# Antibody loops against a Phenylobacterium cupin

The target was a cupin domain-containing protein from Phenylobacterium: MAHLAVKNVSTLNLASLAQELSGAWGRSVLGDVGGVKLKLFRTDGQGLDPEVHEDWAEALLMVEGDLTLVLDGEDVRLSAGDLQLIPAGCVHAIRPGAKAAFLLFDPEP

The starting antibody Fv, with heavy (H:) and light (L:) chains each numbered sequentially and unprefixed residues belonging to the target: VH: EVQLEESGPELVKPGASVKISCKASGYDVTRAVVNWLRQKPGQGLEWIGWVRRQYNGSNEKFKDKATLTADTSSSIVYMHLSSLTSDDNAVYFCTRKKRYSNLAYWGEGTLLTVSS VL: DILMTQTPLSLPVSLGDQASISCRSSQSDQDGYRKPYKEWYLQKPGQSPTLLIYKNKPNGSGVPDRFSGSGSGTDFTLKISRVEAEDLGVYYCFQSYQMRLTFGAGTKLEVK

A model of the two together, with the target as the first chain:
Amino acid sequence: MAHLAVKNVSTLNLASLAQELSGAWGRSVLGDVGGVKLKLFRTDGQGLDPEVHEDWAEALLMVEGDLTLVLDGEDVRLSAGDLQLIPAGCVHAIRPGAKAAFLLFDPEP
Amino acid sequence: EVQLEESGPELVKPGASVKISCKASGYDVTRAVVNWLRQKPGQGLEWIGWVRRQYNGSNEKFKDKATLTADTSSSIVYMHLSSLTSDDNAVYFCTRKKRYSNLAYWGEGTLLTVSS
Amino acid sequence: DILMTQTPLSLPVSLGDQASISCRSSQSDQDGYRKPYKEWYLQKPGQSPTLLIYKNKPNGSGVPDRFSGSGSGTDFTLKISRVEAEDLGVYYCFQSYQMRLTFGAGTKLEVK
């Protein structure tokens, strides 16, 4: 049976890493699992104008704070620990005023 | 295969309005984002806006000039241009992305001529 | 508003030459919610533009390997290692950010 060398991997604390990000949509790509990127974001009041991705879904995991996500015109209030799927083709936005951090899962290279 | 068929050339008088169409085949128009661009004679490309079903966003320059809509039952996207002047003389393109490429599919363009 | 400054605006070459076209965005790829998408388009006379370069790579097998893209931050570049007659036309740099599209003014590649 072949023995594969396993590199040590760092344990990441998302809340601590988020504190190091700029509140002006500071971002950090933390990893790639099977083509899905793990992207940490922070906002200190800035919203996100509507966008849509025809070809992929995303997942948004709230790390810190609260925000209002607008999905196809419907408000969804999210708090730390909430996981929200954003289906492919779904027009989504973030209302301004949130002080929050989240982890985004998407296949965008 | 994705194809975008634009309506034919338009010749209009100043002050008129025109509705340019972009008929989609080979994809589900209810999920698609269509962008509109223009190119004045001898000049570069300008982005007008995007439309997906009832949602849209536009270049601020065109917010009072262009209205973008989609008719999902017919798979047609429309751009309505109002208060036309000779400054609106251009070829107008509809475009679509392909996965991560933003403008992979192009219509052949609609020539708009506003004559005095 | 994001500005895209493309240089040169006109690039006369002899066939077989190297060619290089530069584009500078007023937005760094380190700023904002997501990294802006950067692309290069070629428009031949009387035709719609076609996508050449996506994320510094040729767009599929239909784009010759003599085309390459490079750059990060505010600056990105298109290079053609050996210009051929079919490469003549107007080249546009392009950026997409949060559904907003911005083009450079274009570079006309033409024979001396």
């Amino acid at each position: 049976m072949a023995h594969l060398a396993v590199k040590n991997v760092s344990t990441l604390n998302l809340a601590s890493l988020a504190q190091e990000l700029s509140g002006a949509w500071g971002r950090s790509v933390l990893g790639d699992v099977g083509g899905v990127k793990l992207k940490l974001f922070r906002t200190d009041g800035q919203g996100l104008d509507p966008e849509v991705h025809e070809d992929w879904a995303e997942a948004l995991l709230m790390v810190e704070g609260d925000l209002t996500l607008v999905l196809d015109g419907e408000d969804v209030r999210l708090s730390a620990g909430d996981l929200q799927l954003i289906p492919a083709g779904c027009v989504h936005a973030i209302r301004p005023g949130a002080k929050a951090a989240f982890l985004l899962f998407d296949p965008e290279p | 295969e994705v194809q975008l068929e634009e309506s034919g050339p338009e010749l209009v008088k100043p002050g008129a309005s025109v509705k340019i169409s972009c008929k989609a085949s080979g994809y589900d128009v209810t999920r698609a984002v269509v962008n509109w661009l223009r190119q004045k004679p001898g000049q570069g490309l300008e982005w007008i806006g995007w439309v997906r079903r009832q949602y849209n966003g536009s270049n601020e320059k065109f917010k009072d000039k262009a209205t973008l809509t989609a008719d999902t039952s017919s798979s047609i996207v429309y751009m309505h241009l109002s208060s036309l002047t000779s400054d609106d003389n251009a070829v107008y393109f509809c475009t679509r992305k392909k996965r991560y490429s933003n403008l992979a599919y192009w219509g052949e363009g609609t020539l708009l001529t506003v004559s005095s | 508003d994001i500005l895209m400054t493309q240089t040169p605006l006109s690039l006369p070459v002899s066939l077989g030459d190297q060619a290089s076209i530069s584009c500078r965005s007023s937005q760094s790829d380190q700023d904002g919610y997501r990294k802006p998408y950067k692309e290069w388009y070629l428009q031949k006379p009387g035709q719609s533009p076609t996508l050449l370069i996506y994320k510094n790579k040729p767009n599929g097998s239909g784009v010759p390997d003599r085309f390459s893209g490079s750059g990060s931050g505010t600056d990105f570049t298109l290079k053609i290692s050996r210009v051929e007659a079919e490469d003549l036309g107007v080249y546009y740099c392009f950026q997409s950010y949060q559904m907003r599209l911005t083009f450079g003014a274009g570079t006309k590649l033409e024979v001396k």

All structures and changes in binding described here were predicted by computation, and none was measured.

## CDR-L1 and CDR-H2

L:Asp31Arg greatly reduced predicted binding relative to the starting design. The aspartate had hydrogen-bonded to Arg27 through its backbone, whereas the variant could not be placed reliably on the target. Bringing a positive charge near Arg27 may have been unfavorable in this setting.

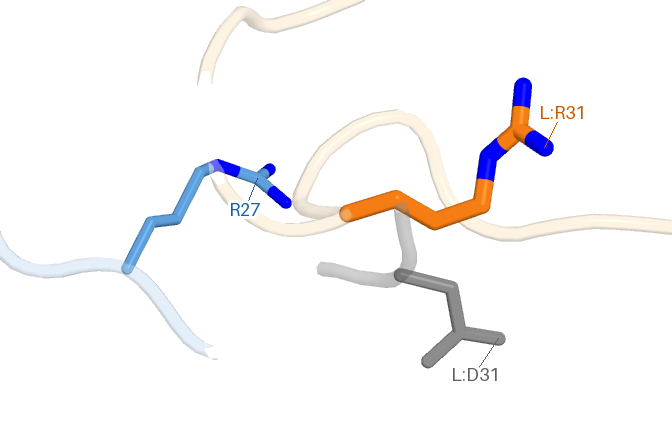
L:Asp31Arg beside Arg27, overlaid on the earlier pose, with the old side chain gray, the new one orange and target residues blue. Dashes in these pictures mark polar contacts in a single prediction; the description keeps to bonds found in a majority of the models.

H:Arg52His, H:Gly57Phe, L:Asp31Arg and L:Tyr33Phe together greatly improved predicted binding, and this variant became the current lead. H:His52 kept the arginine's contacts with Val52, Gly89 and Val91 but gave up its salt bridge to Asp72. H:Phe57 lay against Asp49 and Pro50, where glycine had made no lasting contact.

L:Phe33 retained Trp25, Leu48 and Phe102, traded Phe41 for Glu58, Ile94 and Leu104, and formed a backbone hydrogen bond to Lys39. Dropping the hydroxyl plausibly suited this largely hydrophobic pocket. L:Arg31 now rested on Trp25 and Gln46 and hydrogen-bonded to the backbones of Gln46 and Gly47. Its effect evidently depended on the accompanying mutations, and no single change could be credited.

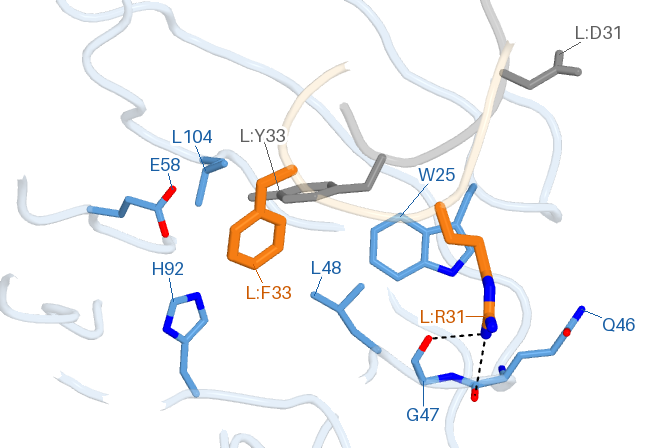
L:Tyr33Phe and L:Asp31Arg with Trp25, Gln46, Gly47, Leu48, Glu58, His92 and Leu104.

L:Asp29Glu was predicted to be neutral and was not kept. Neither acid made a persistent target contact, so the extra methylene probably mattered little. L:Arg34 regained a salt bridge to Glu51 that the current lead had lost, without apparent benefit.

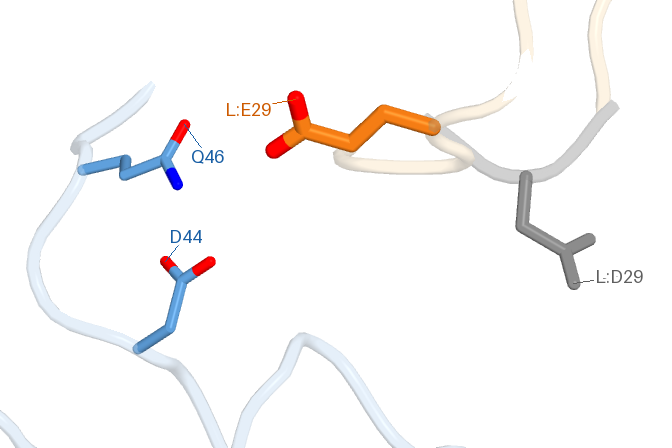
L:Asp29Glu, shown with Asp44 and Gln46.

The combination of H:His52Arg, H:Tyr55His, H:Phe57Tyr and L:Phe33Pro was predicted to be strongly deleterious. No dependable complex emerged. The three heavy-chain residues had covered Asp49, Pro50, Val52, Asp72 and Val91, while L:Phe33 had occupied the pocket. Proline was a likely culprit, since it removed the aromatic ring and constrained the backbone, but it was not tested alone.

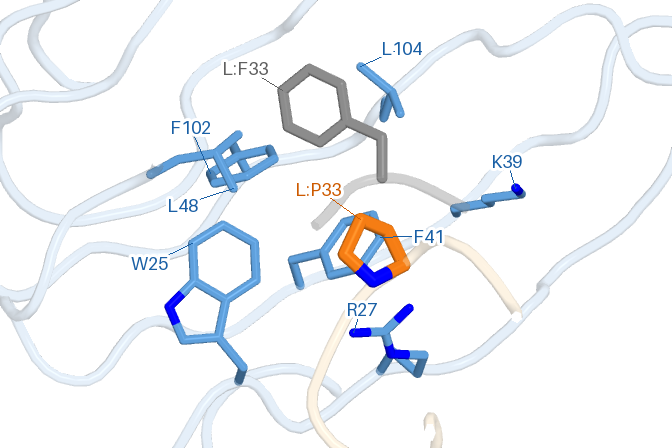
L:Phe33Pro overlaid on the earlier pose, among Trp25, Arg27, Lys39, Phe41, Leu48, Phe102 and Leu104.

## CDR-L3 and the heavy-chain loops

With H:Arg31Lys, H:Arg99Ile and L:Gln98Asn, predicted binding was essentially unchanged, and the current lead stood. L:Asn98 exchanged the glutamine's packing against Leu48 for a hydrogen bond to the Asp49 backbone. H:Lys31 only grazed Glu54, whose backbone the arginine had bonded, and L:Arg31 lost its bond to Gly47. H:99 in CDR-H3 stayed marginal near Asp55 with either side chain. Small gains and losses may have cancelled.

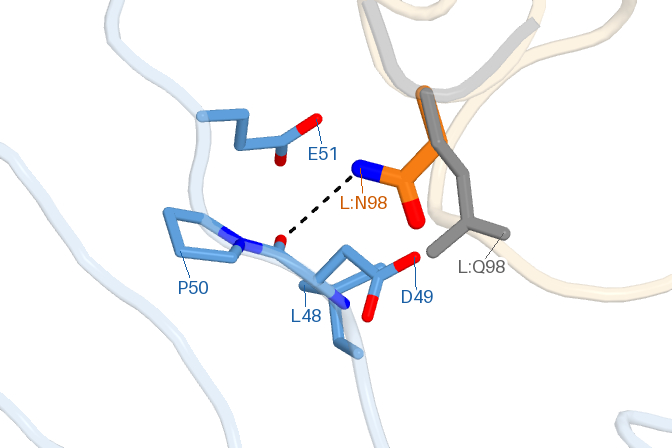
L:Gln98Asn beside Leu48, Asp49, Pro50 and Glu51.

Combining H:Arg31Lys, H:Tyr55His and L:Gln98Asn improved predicted binding, and all three were carried forward. Here L:Asn98 packed against Leu48 and Asp49 and hydrogen-bonded to both the Asp49 backbone and Glu51, a good use of a short amide beside an acidic loop. H:His55 preserved packing with Asp72 and Val91 while bonding to the Asp72 side chain instead of its backbone. H:Lys31 leaned on Glu54.

Nearby, H:His52 switched its hydrogen bond from Gly89 to Glu54, while L:Phe33 recovered Phe41 and L:Arg34 recovered Glu51. This variant differed from the preceding one only in having H:His55 and retaining H:Arg99, so either or both could have made the difference.

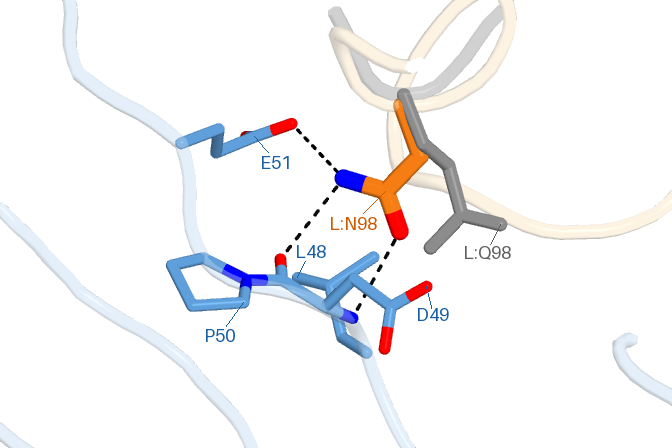
L:Gln98Asn and the target loop of Leu48, Asp49, Pro50 and Glu51.

## CDR-L1 and the pocket rim

L:Tyr37Ser left predicted binding about the same and was not adopted. The tyrosine had hydrogen-bonded to Glu108, and serine made no stable contact. That bond therefore seemed dispensable, perhaps because L:Arg34 also engaged Glu108.

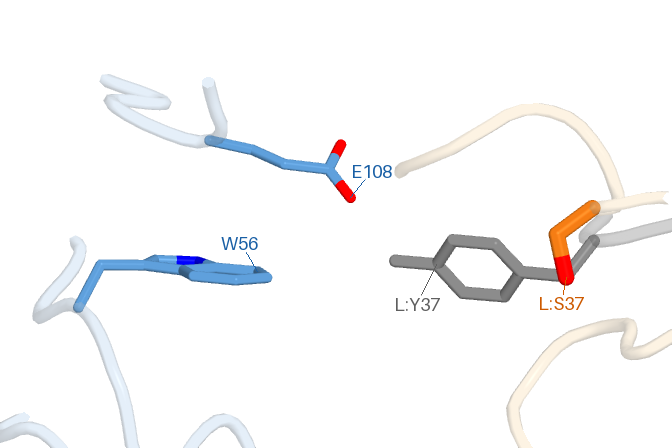
L:Tyr37Ser near Trp56 and Glu108.

H:Phe57Arg, L:Phe33Tyr, L:Tyr37Ser and L:Asn98Arg sharply reduced predicted binding. The variant had no trustworthy binding position. Since L:Tyr37Ser had been neutral alone, suspicion fell on the others: the ring on Pro50 was gone, a hydroxyl had returned to the pocket residue, and a long arginine had replaced the compact amide bonding Asp49 and Glu51. Acidic neighbors were apparently no guarantee that added arginines would help.

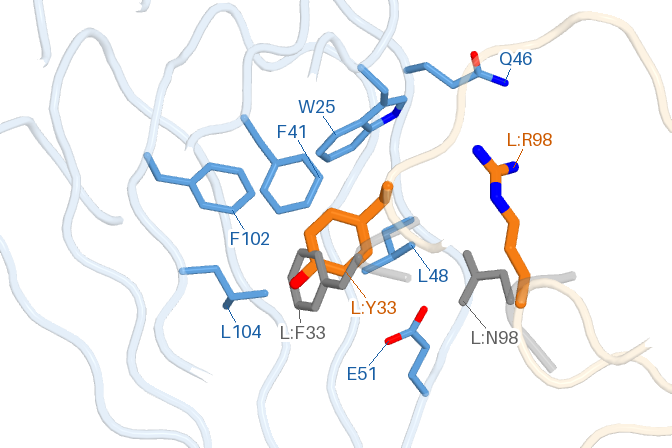
L:Phe33Tyr and L:Asn98Arg with Trp25, Phe41, Gln46, Leu48, Glu51, Phe102 and Leu104.

On its own, L:Gly32Asp was predicted to be strongly deleterious. The glycine backbone had hydrogen-bonded to Arg27, but aspartate hardly reached that residue despite the complementary charge. Its neighbors suffered too: L:Arg31 lost its packing with Gln46, and L:Phe33 its backbone bond to Lys39. New heavy-chain bonds to Glu54 did not compensate. The loop probably needed glycine's small size or backbone freedom here.

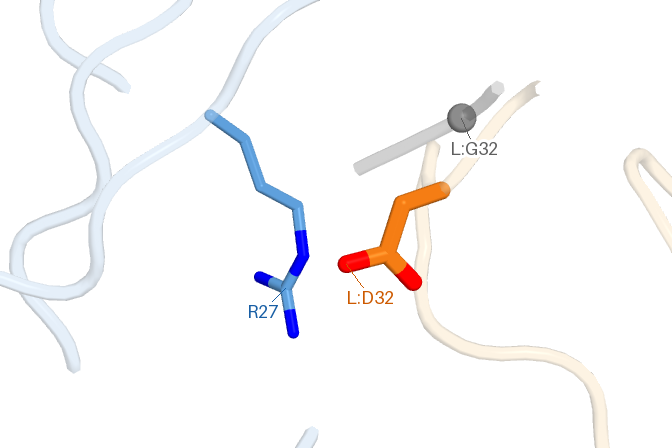
L:Gly32Asp next to Arg27.

Predicted binding was also greatly reduced by L:Arg34Pro. Although close to the like-charged Lys39, the arginine had formed salt bridges with Glu51, Glu58, Asp106 and Glu108, hydrogen-bonded to His53 and packed against Trp56. Proline replaced none of this, and L:Gly32 lost its bond to Arg27. Removing the cation from this acidic cluster was the likely cause, possibly compounded by distortion of the loop.

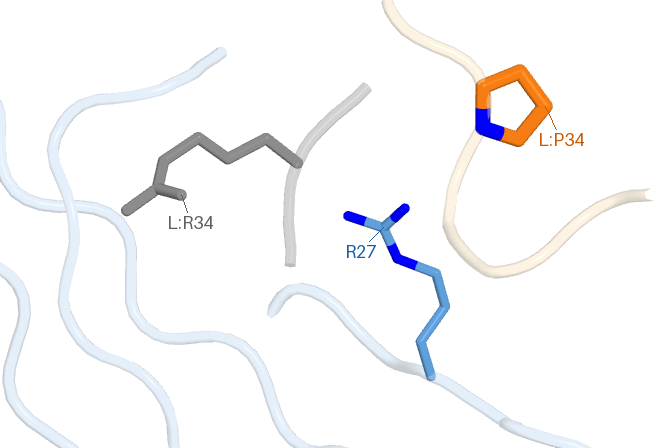
L:Arg34Pro, shown with Arg27.

H:His52Met, L:Gln30Tyr, L:Phe33Tyr and L:Asn98Tyr were jointly predicted to be highly deleterious. H:Met52 kept Val52 but lost the hydrogen bond to Glu54. L:Tyr30 merely brushed Trp25, whereas the glutamine backbone had bonded Arg27. Of the phenylalanine's pocket contacts, L:Tyr33 retained only Phe41, and L:Tyr98 touched Leu48 without the asparagine's hydrogen bonds. The pattern suggested a poorly seated CDR-L1, though the four effects could not be separated.

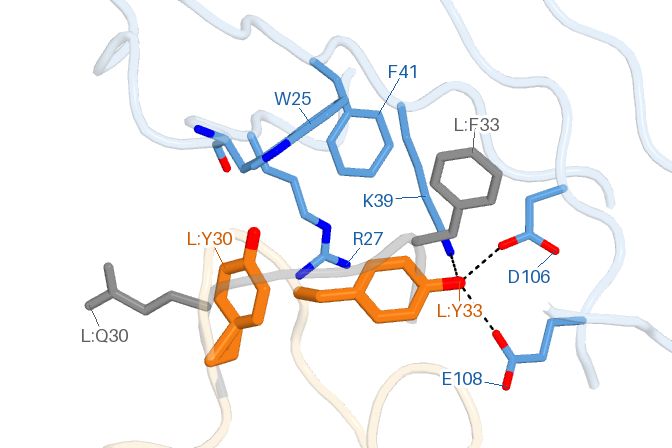
L:Phe33Tyr and L:Gln30Tyr with Trp25, Arg27, Lys39, Phe41, Asp106 and Glu108.

## Contacts around Arg27, Trp25 and Glu54

H:Lys31Tyr, L:Gly32Glu and L:Met99Arg caused a large reduction in predicted binding. H:Lys31 had lain against Glu54, L:Gly32 had bonded Arg27, and L:Met99 had covered Glu51 and Val52. With no credible complex to inspect, the cause remained uncertain, but a side chain at L:32 could have been enough, as it had been with aspartate.

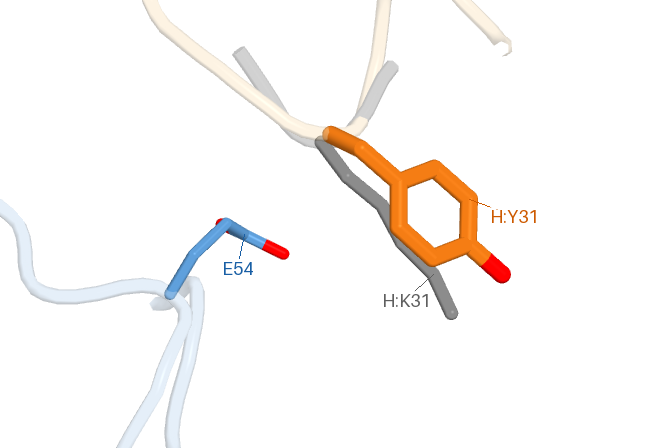
H:Lys31Tyr beside Glu54, overlaid on the earlier pose.

L:Lys35Asp was predicted to be beneficial and gave the new current lead. The lysine had no lasting target contact, whereas aspartate formed a salt bridge with Arg27. The backbone hydrogen bond of L:Gly32 shifted from Arg27 to Trp25. The charge reversal probably replaced mild repulsion with attraction, from a position that could accept an acid without unseating the loop.

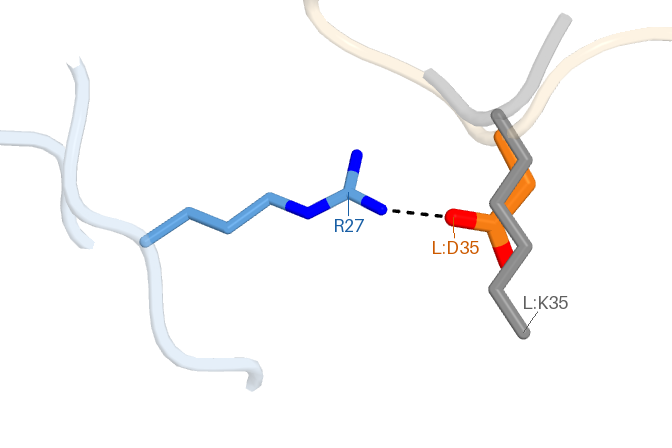
L:Lys35Asp beside Arg27.

Together, H:Thr30Gly, H:Phe57Leu and L:Gly32Asp reduced predicted binding severely. No reliable arrangement of the complex was found. H:Thr30 had only skimmed Glu54, but H:Phe57 had covered Asp49 and Pro50, and L:Gly32 had bonded Trp25. The earlier result for L:Gly32Asp alone made it the main suspect and left the tolerance for leucine at H:57 unresolved.

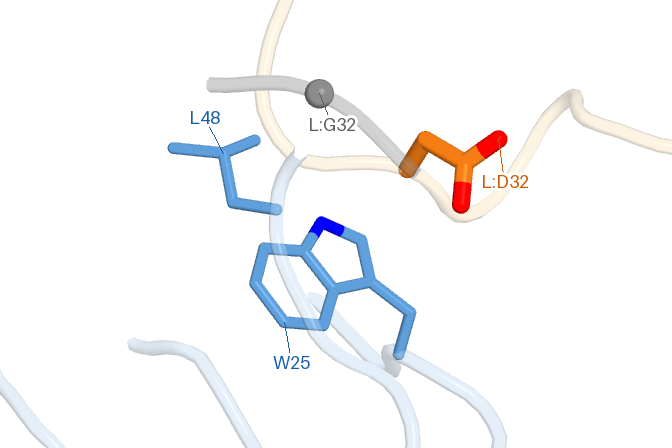
L:Gly32Asp overlaid on the earlier pose, with Trp25 and Leu48.

H:Thr30Asn, L:Arg31Ile, L:Arg34Thr and L:Tyr37Met were predicted to be deleterious, and the current lead was retained. H:Asn30 and L:Met37 lost their respective contacts with Glu54 and Glu108. L:Ile31 kept Trp25 and Gln46 and added Leu48. L:Thr34 touched only Glu108, giving up all of the arginine's salt bridges. As with proline, that loss probably dominated, and new salt bridges from H:Arg96 to Glu54 and H:Lys97 to Asp55 did not offset it.

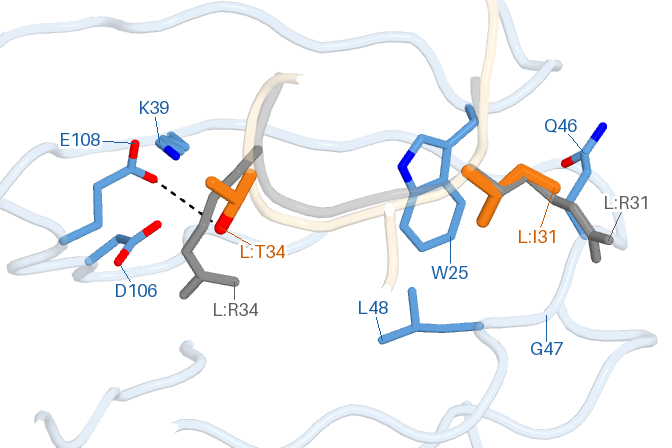
L:Arg34Thr and L:Arg31Ile with Trp25, Lys39, Gln46, Gly47, Leu48, Asp106 and Glu108.

## What this target wants from a binder

The best design carried H:Arg31Lys, H:Arg52His, H:Tyr55His, H:Gly57Phe, L:Asp31Arg, L:Tyr33Phe, L:Lys35Asp and L:Gln98Asn. Its interface was modelled with confidence, and its predicted binding was greatly improved over the start.

Its sequence was: VH: EVQLEESGPELVKPGASVKISCKASGYDVTKAVVNWLRQKPGQGLEWIGWVHRQHNFSNEKFKDKATLTADTSSSIVYMHLSSLTSDDNAVYFCTRKKRYSNLAYWGEGTLLTVSS VL: DILMTQTPLSLPVSLGDQASISCRSSQSDQRGFRDPYKEWYLQKPGQSPTLLIYKNKPNGSGVPDRFSGSGSGTDFTLKISRVEAEDLGVYYCFQSYNMRLTFGAGTKLEVK

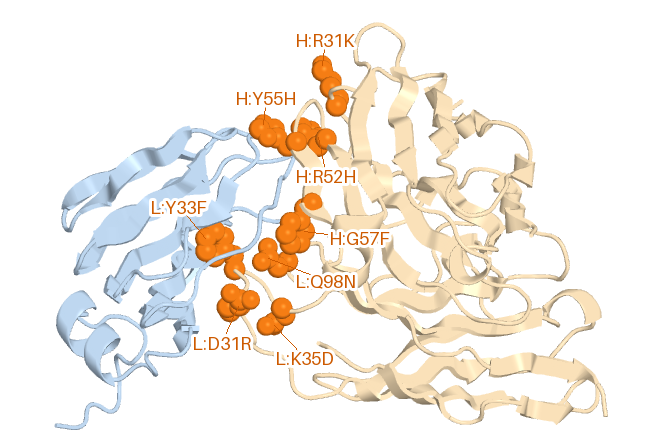
The whole final complex, with the target pale blue, the binder pale orange and side chains that differ from the start as orange spheres.

The predictions favored an interface centered on four consecutive CDR-L1 residues. These were glycine at L:32, phenylalanine at L:33 in the pocket of Trp25, Phe41, Leu48, Ile94, Phe102 and Leu104, arginine at L:34 among Glu51, Glu58, Asp106 and Glu108, and aspartate at L:35 facing Arg27. Single mutations supported the choices at L:32, L:34 and L:35, while the case for L:Phe33 rested on combinations.

Also in combinations, the predictions favored a small amide at L:98 beside Asp49 and Glu51, phenylalanine at H:57 over Pro50, and histidines at H:52 and H:55 around Val52, Asp72 and Val91. L:Arg31 suited Trp25 and Gln46 only alongside other changes, while L:29 and L:37 tolerated the single substitutions tried.

The changes to avoid, on these predictions, were adding a side chain at L:32, removing the cation at L:34, and putting proline or, less certainly, tyrosine at L:33. Complementary charge appeared to help only where the loop could present it without losing its fit.